# Designing a minibinder against a nucleic-acid-binding protein

A tryptophan on a β-strand is the landmark of this site on the target, a nucleic-acid-binding protein. The surrounding surface offers a strand edge, a hydrophobic patch and several acidic side chains.

Target sequence: MSKDNDTFIPPIRPPRNSRYGEPSPELMKRLQQVTPELFAEFLMSKNAAQFCISCGFTKLTMSENGVYNGAKTPENYDSLSQIDQEKFAADNTLWYVTPVFVNTHTKIRLADVEYKINCPNCGHISIYRARPVVAWIEENRKECKNESD

Starting minibinder, 89 residues: GRPSPFLRETPTVEFTVPPDKVKTPAQLRRIMRAVGAILMPFENPDRLPSPEVYKPNMRIEHETPDGDLTVVFQKDPDGNVRVRATLRR

This is the structural model for those sequences.
Amino acid sequence: MSKDNDTFIPPIRPPRNSRYGEPSPELMKRLQQVTPELFAEFLMSKNAAQFCISCGFTKLTMSENGVYNGAKTPENYDSLSQIDQEKFAADNTLWYVTPVFVNTHTKIRLADVEYKINCPNCGHISIYRARPVVAWIEENRKECKNESD
Amino acid sequence: GRPSPFLRETPTVEFTVPPDKVKTPAQLRRIMRAVGAILMPFENPDRLPSPEVYKPNMRIEHETPDGDLTVVFQKDPDGNVRVRATLRR
């Protein structure tokens, strides 16, 4: 108890035991399925507005997270030029829509995840819960096998 | 996929490197250049900061007219180094 000195401000990191909870690896895998492209397709499939509902501005912004996937790192990676190493890193980054975690005093569940879409013109923020789009992806995008022939 | 109608606002990239890949200035420069390739593809990579020494929980901030880059290095429980970089416009 007395080891935690709250007047000392250490470098930012998640507190132990989840004052700011972290999602499980399993939940993160589900959230990483939500690419910006799939999120936009989901909204179109639901006939949701693709423009600011406050001012009508047609270009909305959204935050994205990238995760580097090194599974296919070539064996000669260290021998590649710096440009090729940088290109490999960029080409092997998975982009997904940035989740916003609410209710962080407990274990993070899918119900505790939201997405923000911002209007750069007027500052309106639209908030979507993650469960509908995650469910939609898992039911409708799992193995579209007859599309890529 | 269809083109996304969204403009990227605050992209964040995260990756993990083994601890033996953060030992030298050249290795740290390589990490920073990869961050630039992902988040700032039109930026001159020679303008990116390049720390000389890894320190636990190291935080690098680089302000430009096109955005503010923050890069945080954090040790994972597995002993690897997590690199998390955000560009804010």
């Amino acid at each position: 108890m007395s080891k935690d000195n709250d007047t000392f401000i250490p470098p930012i990191r998640p507190p132990r035991n989840s004052r700011y909870g972290e999602p499980s690896p399993e939940l993160m895998k589900r959230l990483q399925q939500v690419t910006p492209e799939l999120f936009a397709e989901f909204l179109m499939s639901k006939n949701a507005a693709q423009f600011c509902i406050s001012c009508g501005f047609t270009k909305l912004t959204m935050s994205e997270n990238g995760v580097y996937n090194g599974a296919k790192t070539p064996e000669n990676y260290d021998s590649l030029s710096q440009i090729d190493q940088e290109k490999f890193a960029a080409d092997n980054t998975l982009w997904y829509v940035t989740p916003v975690f609410v209710n962080t005093h407990t274990k993070i569940r899918l119900a505790d995840v939201e997405y923000k879409i911002n209007c750069p013109n007027c500052g309106h923020i639209s908030i979507y819960r993650a469960r509908p789009v995650v469910a939609w992806i898992e039911e409708n995008r799992k193995e579209c096998k007859n599309e890529s022939d | 996929g269809r083109p996304s109608p969204f403009l990227r606002e605050t992209p964040t990239v995260e990756f993990t490197v083994p601890p033996d890949k953060v030992k030298t200035p050249a290795q740290l420069r390589r990490i920073m250049r990869a961050v630039g390739a992902i988040l700032m593809p039109f930026e001159n990579p020679d303008r990116l900061p390049s720390p000389e020494v890894y320190k636990p929980n190291m935080r690098i901030e680089h302000e430009t007219p096109d955005g503010d880059l923050t890069v945080v290095f954090q040790k994972d429980p597995d002993g690897n180094v997590r690199v998390r970089a955000t560009l804010r416009r």

All structures here are generated by a model, and their effects on binding are computed rather than measured.

In the starting design, the binder's N-terminal loop and first strand run along target residues Leu60 to Tyr68, joined to them by backbone hydrogen bonds. The binder's first helix meets target Gln82, Glu86, Ala89 and the tryptophan, Trp95. Each variant is made from, and compared with, the best design so far, called the incumbent.

## The N-terminal loop and its neighbours

E9Y/I38R/L39W greatly weakens predicted binding to the target. In the incumbent, binder Glu9 hydrogen-bonds to target Thr61, while in the binder's helix Ile38 rests against target Ala89 and Trp95, and Leu39 grazes that tryptophan. The variant cannot be placed reliably, so its contacts are unknown. Putting a charge on a nonpolar surface could be costly, as could crowding the interface with large rings, but no single replacement can be blamed.

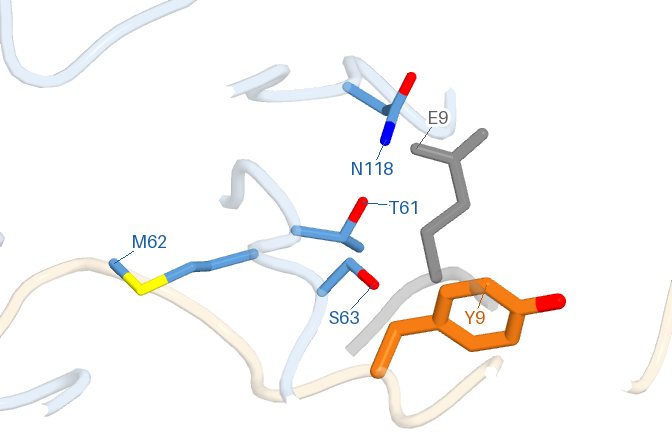
E9Y is shown with the old side chain in gray, the new one in orange, and target Thr61, Met62, Ser63 and Asn118 in blue. Throughout, dashed lines are the polar contacts of just the one model drawn; the description keeps to bonds found in a majority of the models.

Think of E14D/R30K as a downgrade to predicted binding. Binder Glu14 pairs through its backbone with target Gly66 and Tyr68, and binder Arg30, in the helix, only brushes target Asp78. Both replacements preserve charge, yet the variant has no dependable placement. Aspartate is less suited to strands than glutamate and may unsettle the pairing, although the lysine could also contribute.

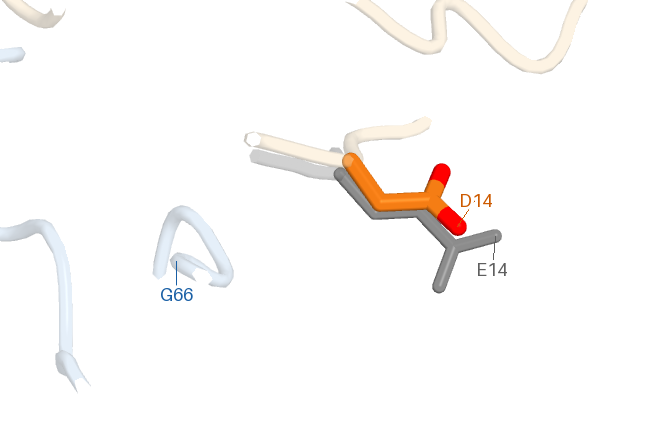
E14D is shown beside target Gly66.

With F6V/R8D, the modelled association with the target seems to deteriorate sharply. Binder Phe6 sits in the hydrophobic patch formed by target Phe39, Ala40, Leu60, Met62 and Ile117. Binder Arg8 forms a salt bridge with target Glu64 and leans on Trp95. No trustworthy complex emerges for the variant, but valine would fill less of the patch, and aspartate would bring a negative charge toward another.

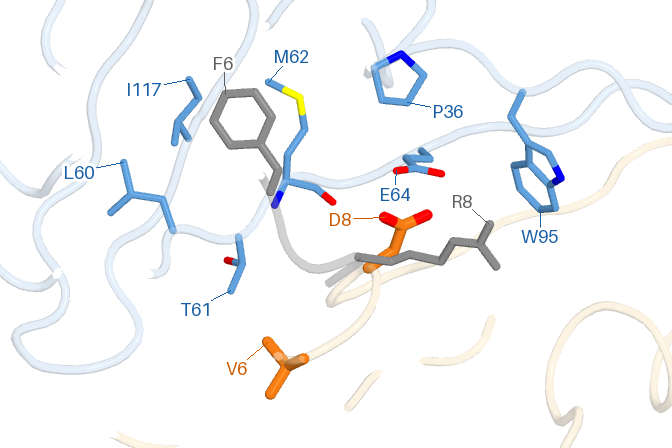
F6V/R8D is laid onto the earlier design's pose, among target residues including Leu60, Met62, Glu64, Trp95 and Ile117.

It would seem that R8G leaves predicted affinity far lower. Glycine removes the binder side chain that reaches target Glu64 and Trp95, and it also makes the loop more flexible. The variant's position on the target is uncertain, so these effects cannot be separated, but this replacement is enough for a large loss even with binder Phe6 intact.

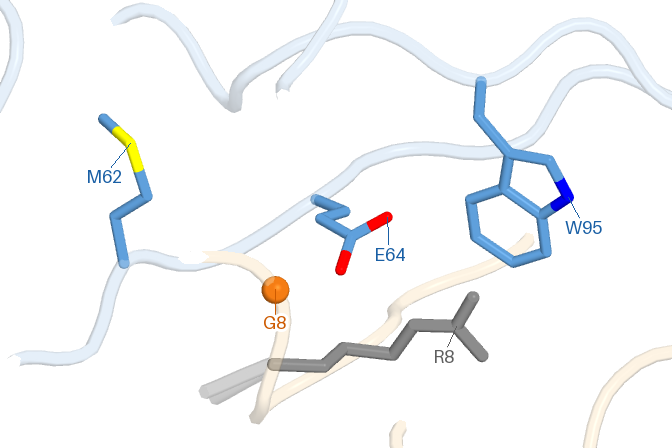
R8G is shown with target Met62, Glu64 and Trp95.

## The paired strand

E14H leaves computed binding to the target essentially unchanged. Binder His14 keeps the backbone bonds to target Gly66 and Tyr68, and adds contact with target Val67 and a hydrogen bond to Tyr96. These additions bring no clear benefit, which suggests that the position serves mainly through its backbone. The starting design remains the incumbent.

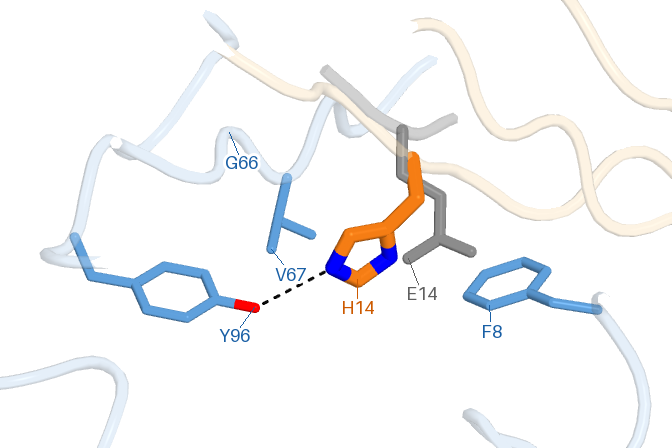
E14H is shown with target Phe8, Gly66, Val67 and Tyr96.

P11L counts as an upgrade to predicted binding. Binder Pro11, early in the first strand, touches target Trp95, whereas leucine lies against both Trp95 and Glu64. Next door, binder Thr10 gains a backbone hydrogen bond with target Glu64, and binder Pro5 and Phe6 reach target Glu37 and Pro36, respectively. Proline's ring restricts the backbone, so leucine plausibly permits more regular pairing while offering more nonpolar surface. This variant becomes the incumbent.

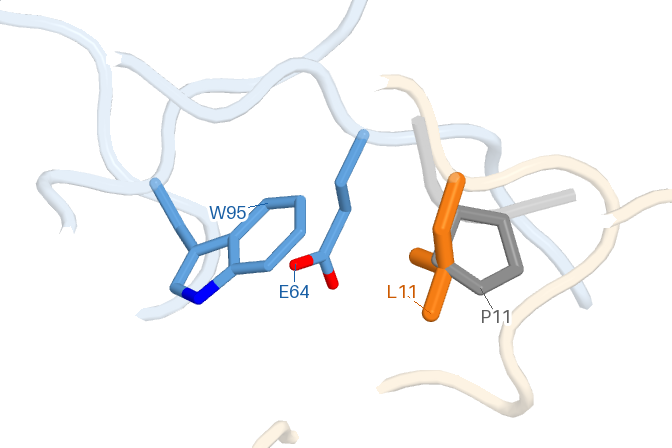
P11L is shown with target Glu64 and Trp95.

## Along the loop and strand

With L7D/F15P, the computed association seems to improve. Like the leucine before it, binder Asp7 lies against target Lys59 and Thr61 and pairs with the backbone of Leu60 and Met62. Its charge may suit the nearby lysine, though no salt bridge appears in this model. Binder Pro15 gives up the phenylalanine's contact with target Tyr68 and only skims target Phe8.

In the loop, binder Phe6 gains contact with target Thr61, and binder Glu9 settles against target Met62 and Ser63 while losing its hydrogen bond to Asn118. A better-seated loop may explain the gain, but neither replacement is tested alone. Both carry forward.

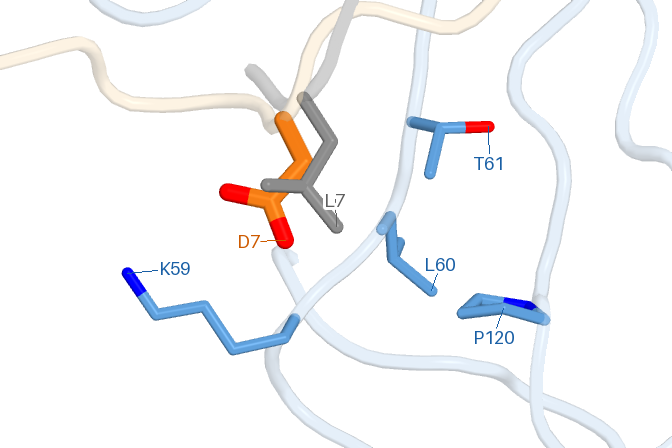
L7D is shown with target Lys59, Leu60, Thr61 and Pro120.

It would seem that F6Y/T10Q/V13M leaves expected affinity about where it was. Binder Tyr6 occupies much the same hydrophobic patch as phenylalanine. Binder Gln10 keeps the backbone bonds to target Ser63 and Glu64 but loses threonine's additional hydrogen bond to Ser63. Binder Met13 stays on target Gly66 and leaves Trp95, which binder Leu39 now contacts. Retaining an aromatic ring and the strand pairing may be why so little changes, and the incumbent stays.

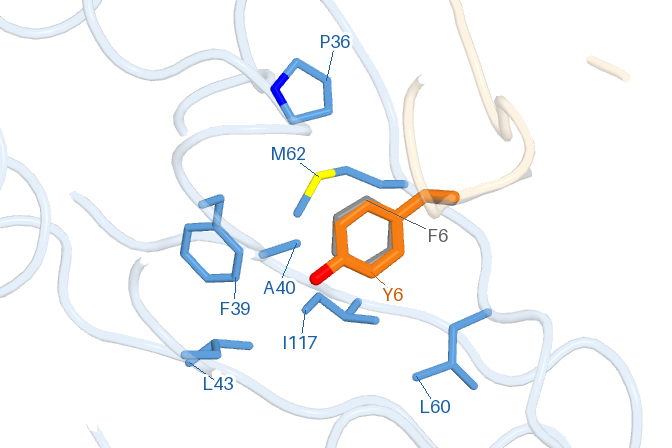
F6Y is shown with target Pro36, Phe39, Ala40, Leu43, Leu60, Met62 and Ile117.

D7Y/R33K weakens modelled binding to the target. Binder Tyr7 preserves the packing and backbone bonds of aspartate, but offers no negative charge near target Lys59. In the helix, binder Arg33 has a salt bridge to target Glu86, while the shorter Lys33 finds no lasting partner. Either electrostatic loss could account for the result, and neither replacement is kept.

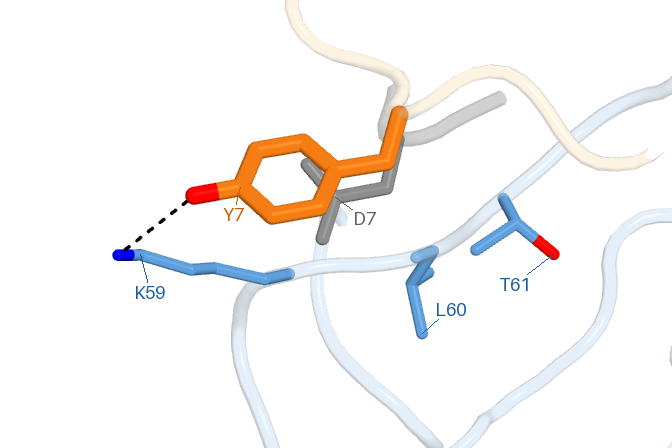
D7Y is shown with target Lys59, Leu60 and Thr61.

## The helix face

Think of A34I as an upgrade to computed binding. Binder Ala34 touches target Phe8; with isoleucine there, the binder shifts and the larger side chain meets target Tyr68 and Tyr77. Binder Ile38 also reaches Tyr68, and binder Pro41 meets target Glu86. Binder Arg30 trades its hydrogen bond to target Gln85 for one to the backbone of Pro74.

The shift costs binder Arg33 its salt bridge with target Glu86, and binder Val13 its contact with target Trp95. Hydrophobic packing against the tyrosine rings probably outweighs those losses. Ile34 joins the incumbent.

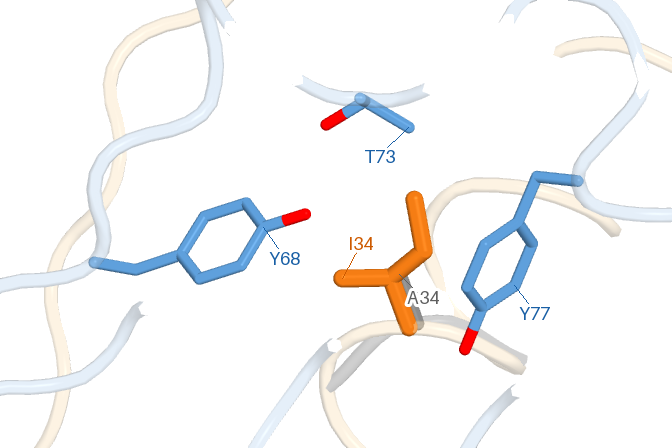
A34I is shown with target Tyr68, Thr73 and Tyr77, the old binder laid onto the new pose.

## Side chains of the loop

With E9M, the predicted association seems to deteriorate severely. Binder Met9 keeps the backbone bond to target Met62, but its side chain touches target Asn118 instead of Thr61, Met62 and Ser63, and the hydrogen bond to Thr61 disappears. Among other rearrangements, binder Phe6 loses contact with target Thr61, and binder Thr10 loses its backbone bond to target Ser63. The glutamate appears to be a polar anchor for this stretch, a role that a nonpolar chain of similar length does not fill. Glu9 stays.

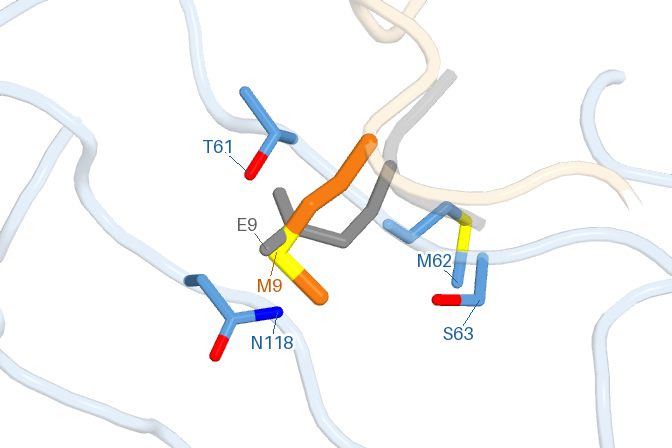
E9M is shown with target Thr61, Met62, Ser63 and Asn118.

F6V would seem to leave predicted affinity lower. Binder Val6 still touches target Leu60, Thr61 and Met62, but falls short of Phe39, Ala40 and Ile117, and binder Pro5 loses contact with target Glu37. Given the earlier tolerance of tyrosine, the patch seems to need the reach of a large ring as well as nonpolar character. The incumbent keeps Phe6.

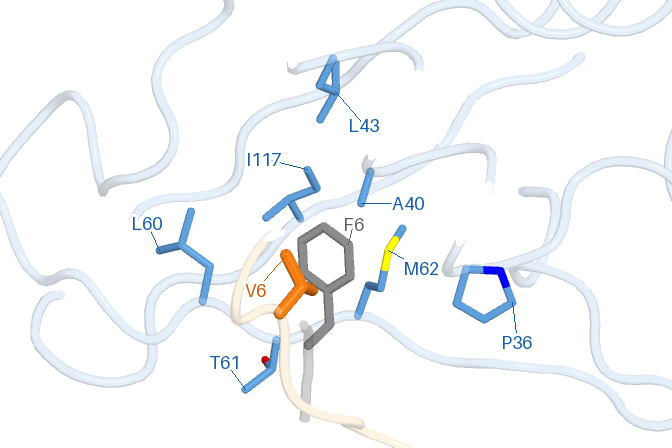
F6V is shown among target residues including Ala40, Leu60, Thr61, Met62 and Ile117.

R8N/E14D weakens computed binding. Binder Asn8 makes only glancing contact with target Met62 and Glu64, and the arginine's salt bridge is gone. Binder residue 14 is only marginally in touch with target Gly66 in this pose, whether glutamate or aspartate. The lost bridge is the likelier cause, in keeping with R8G, although E14D also appears in an earlier loss and may share the blame. Neither is retained.

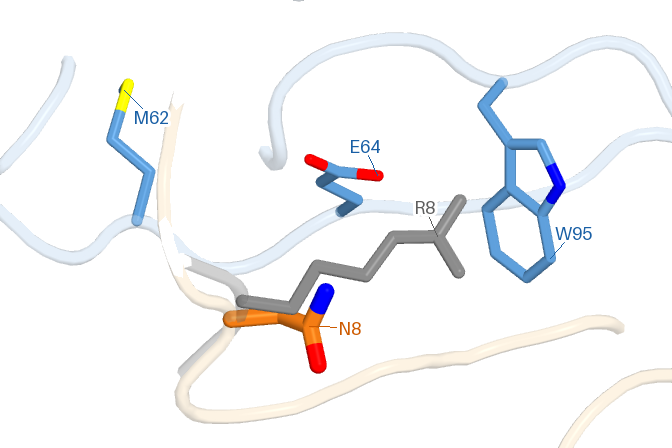
R8N is shown with target Met62, Glu64 and Trp95.

## The rim of the interface

Think of P5E as a neutral replacement for predicted binding. Binder Pro5 lies against target Pro36, Glu37 and Ala40; glutamate keeps only the alanine contact and adds a backbone hydrogen bond to target Lys59. Elsewhere, binder Arg8 regains target Trp95, while binder Arg82 comes close to the like charges of target Arg13 and Arg16. The gains and penalties may roughly cancel, and the incumbent stands.

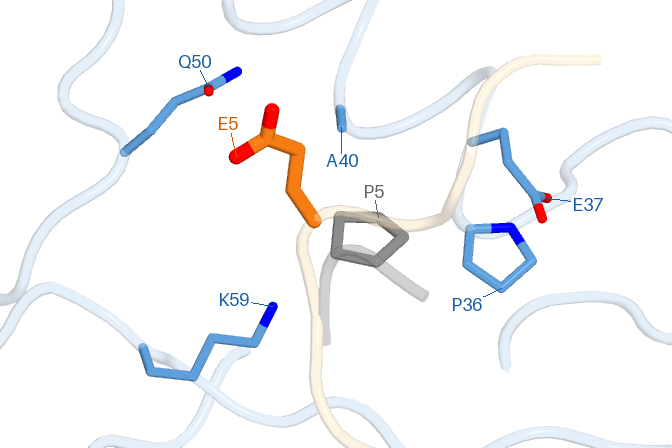
P5E is shown with target Pro36, Glu37, Ala40, Gln50 and Lys59.

With S4H/F42G, the modelled association seems to hold. Binder Ser4 lightly brushes target Pro36 and Glu64, and histidine makes no persistent contact. In the loop after the helix, binder Gly42 forms a backbone hydrogen bond to target Glu86, which phenylalanine scarcely reaches. Binder Arg33 also gains a salt bridge with target Asp78. The contacts do not explain why these additions yield no net gain, and the variant is not adopted.

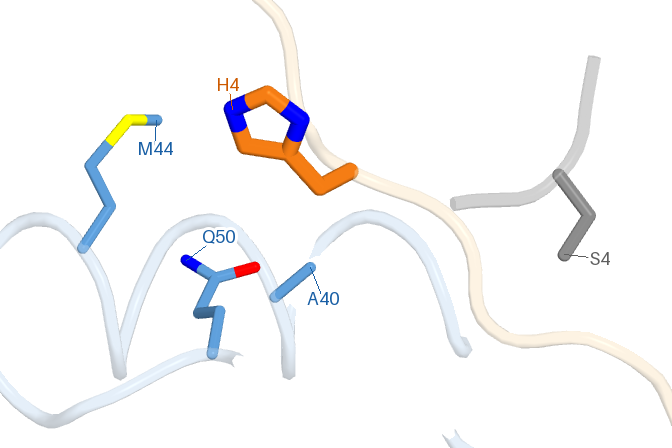
S4H is shown with target Ala40, Met44 and Gln50, the old binder laid onto the new pose.

It would seem that P3N/P15W/F42G leaves predicted affinity higher. Binder Asn3 makes a backbone hydrogen bond to target Glu37, where proline has no stable contact. Binder Trp15 lays a broad ring against target Tyr68, which Pro15 merely grazes, and binder Gly42 again bonds to target Glu86.

The N-terminal loop also adjusts: binder Arg2 and Asp7 form salt bridges with target Glu64 and Lys59, respectively, and binder Ser4 meets target Pro36. Binder Pro5 leaves target Pro36 and Glu37, and Asp7 leaves target Thr61. Since F42G also occurs in a neutral variant, Asn3 or Trp15 may make the difference, but neither is isolated. All three replacements carry forward.

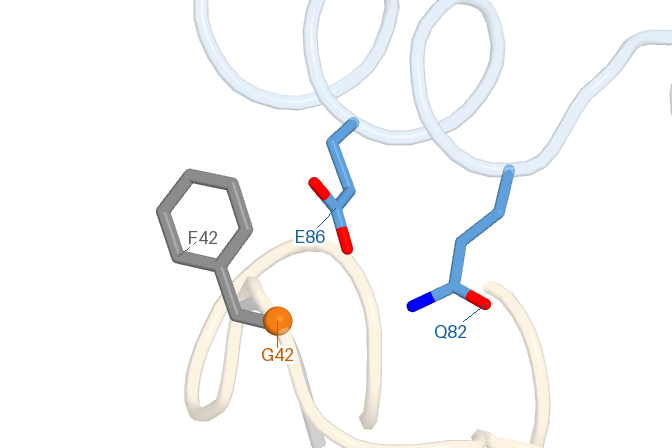
F42G is shown with target Gln82 and Glu86.

## The whole interface

This last incumbent is the best design overall. It differs from the start by P3N/L7D/P11L/F15W/A34I/F42G and is predicted to bind far better, with a confidently modelled interface.

Final sequence: GRNSPFDRETLTVEWTVPPDKVKTPAQLRRIMRIVGAILMPGENPDRLPSPEVYKPNMRIEHETPDGDLTVVFQKDPDGNVRVRATLRR

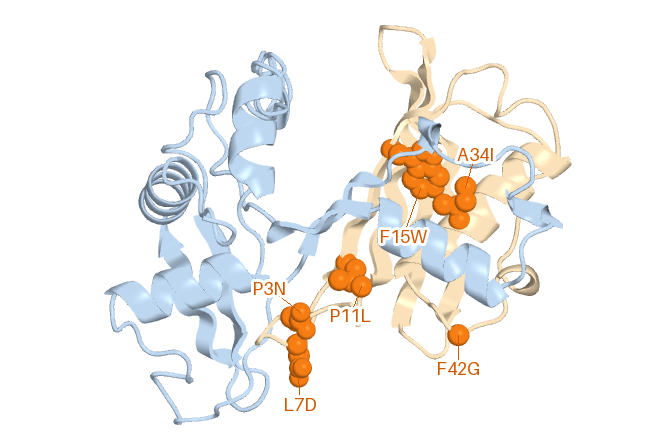
The final complex is shown with the target in pale blue, the binder in pale orange and the side chains that differ from the start as orange spheres.

The predictions favor a binder whose residues 7 to 14 pair with the target backbone from Leu60 to Tyr68. The binder side chains with the clearest support are an aromatic ring at position 6 for the hydrophobic patch, arginine at 8 for target Glu64, glutamate at 9 for target Thr61, leucine at 11 against target Trp95, and isoleucine at 34 against target Tyr68 and Tyr77.

Binder Asn3, Asp7, Trp15 and Gly42 are favored only as parts of combinations, and a ring at 15 is evidently optional, since proline there also accompanies a gain. Binder positions 4, 5, 10, 13 and 14 tolerate some change, although aspartate at 14 appears only in losing variants. The predictions argue against shrinking the binder's ring at 6, removing the arginine at 8, making position 9 nonpolar, or returning to proline at 11 or alanine at 34.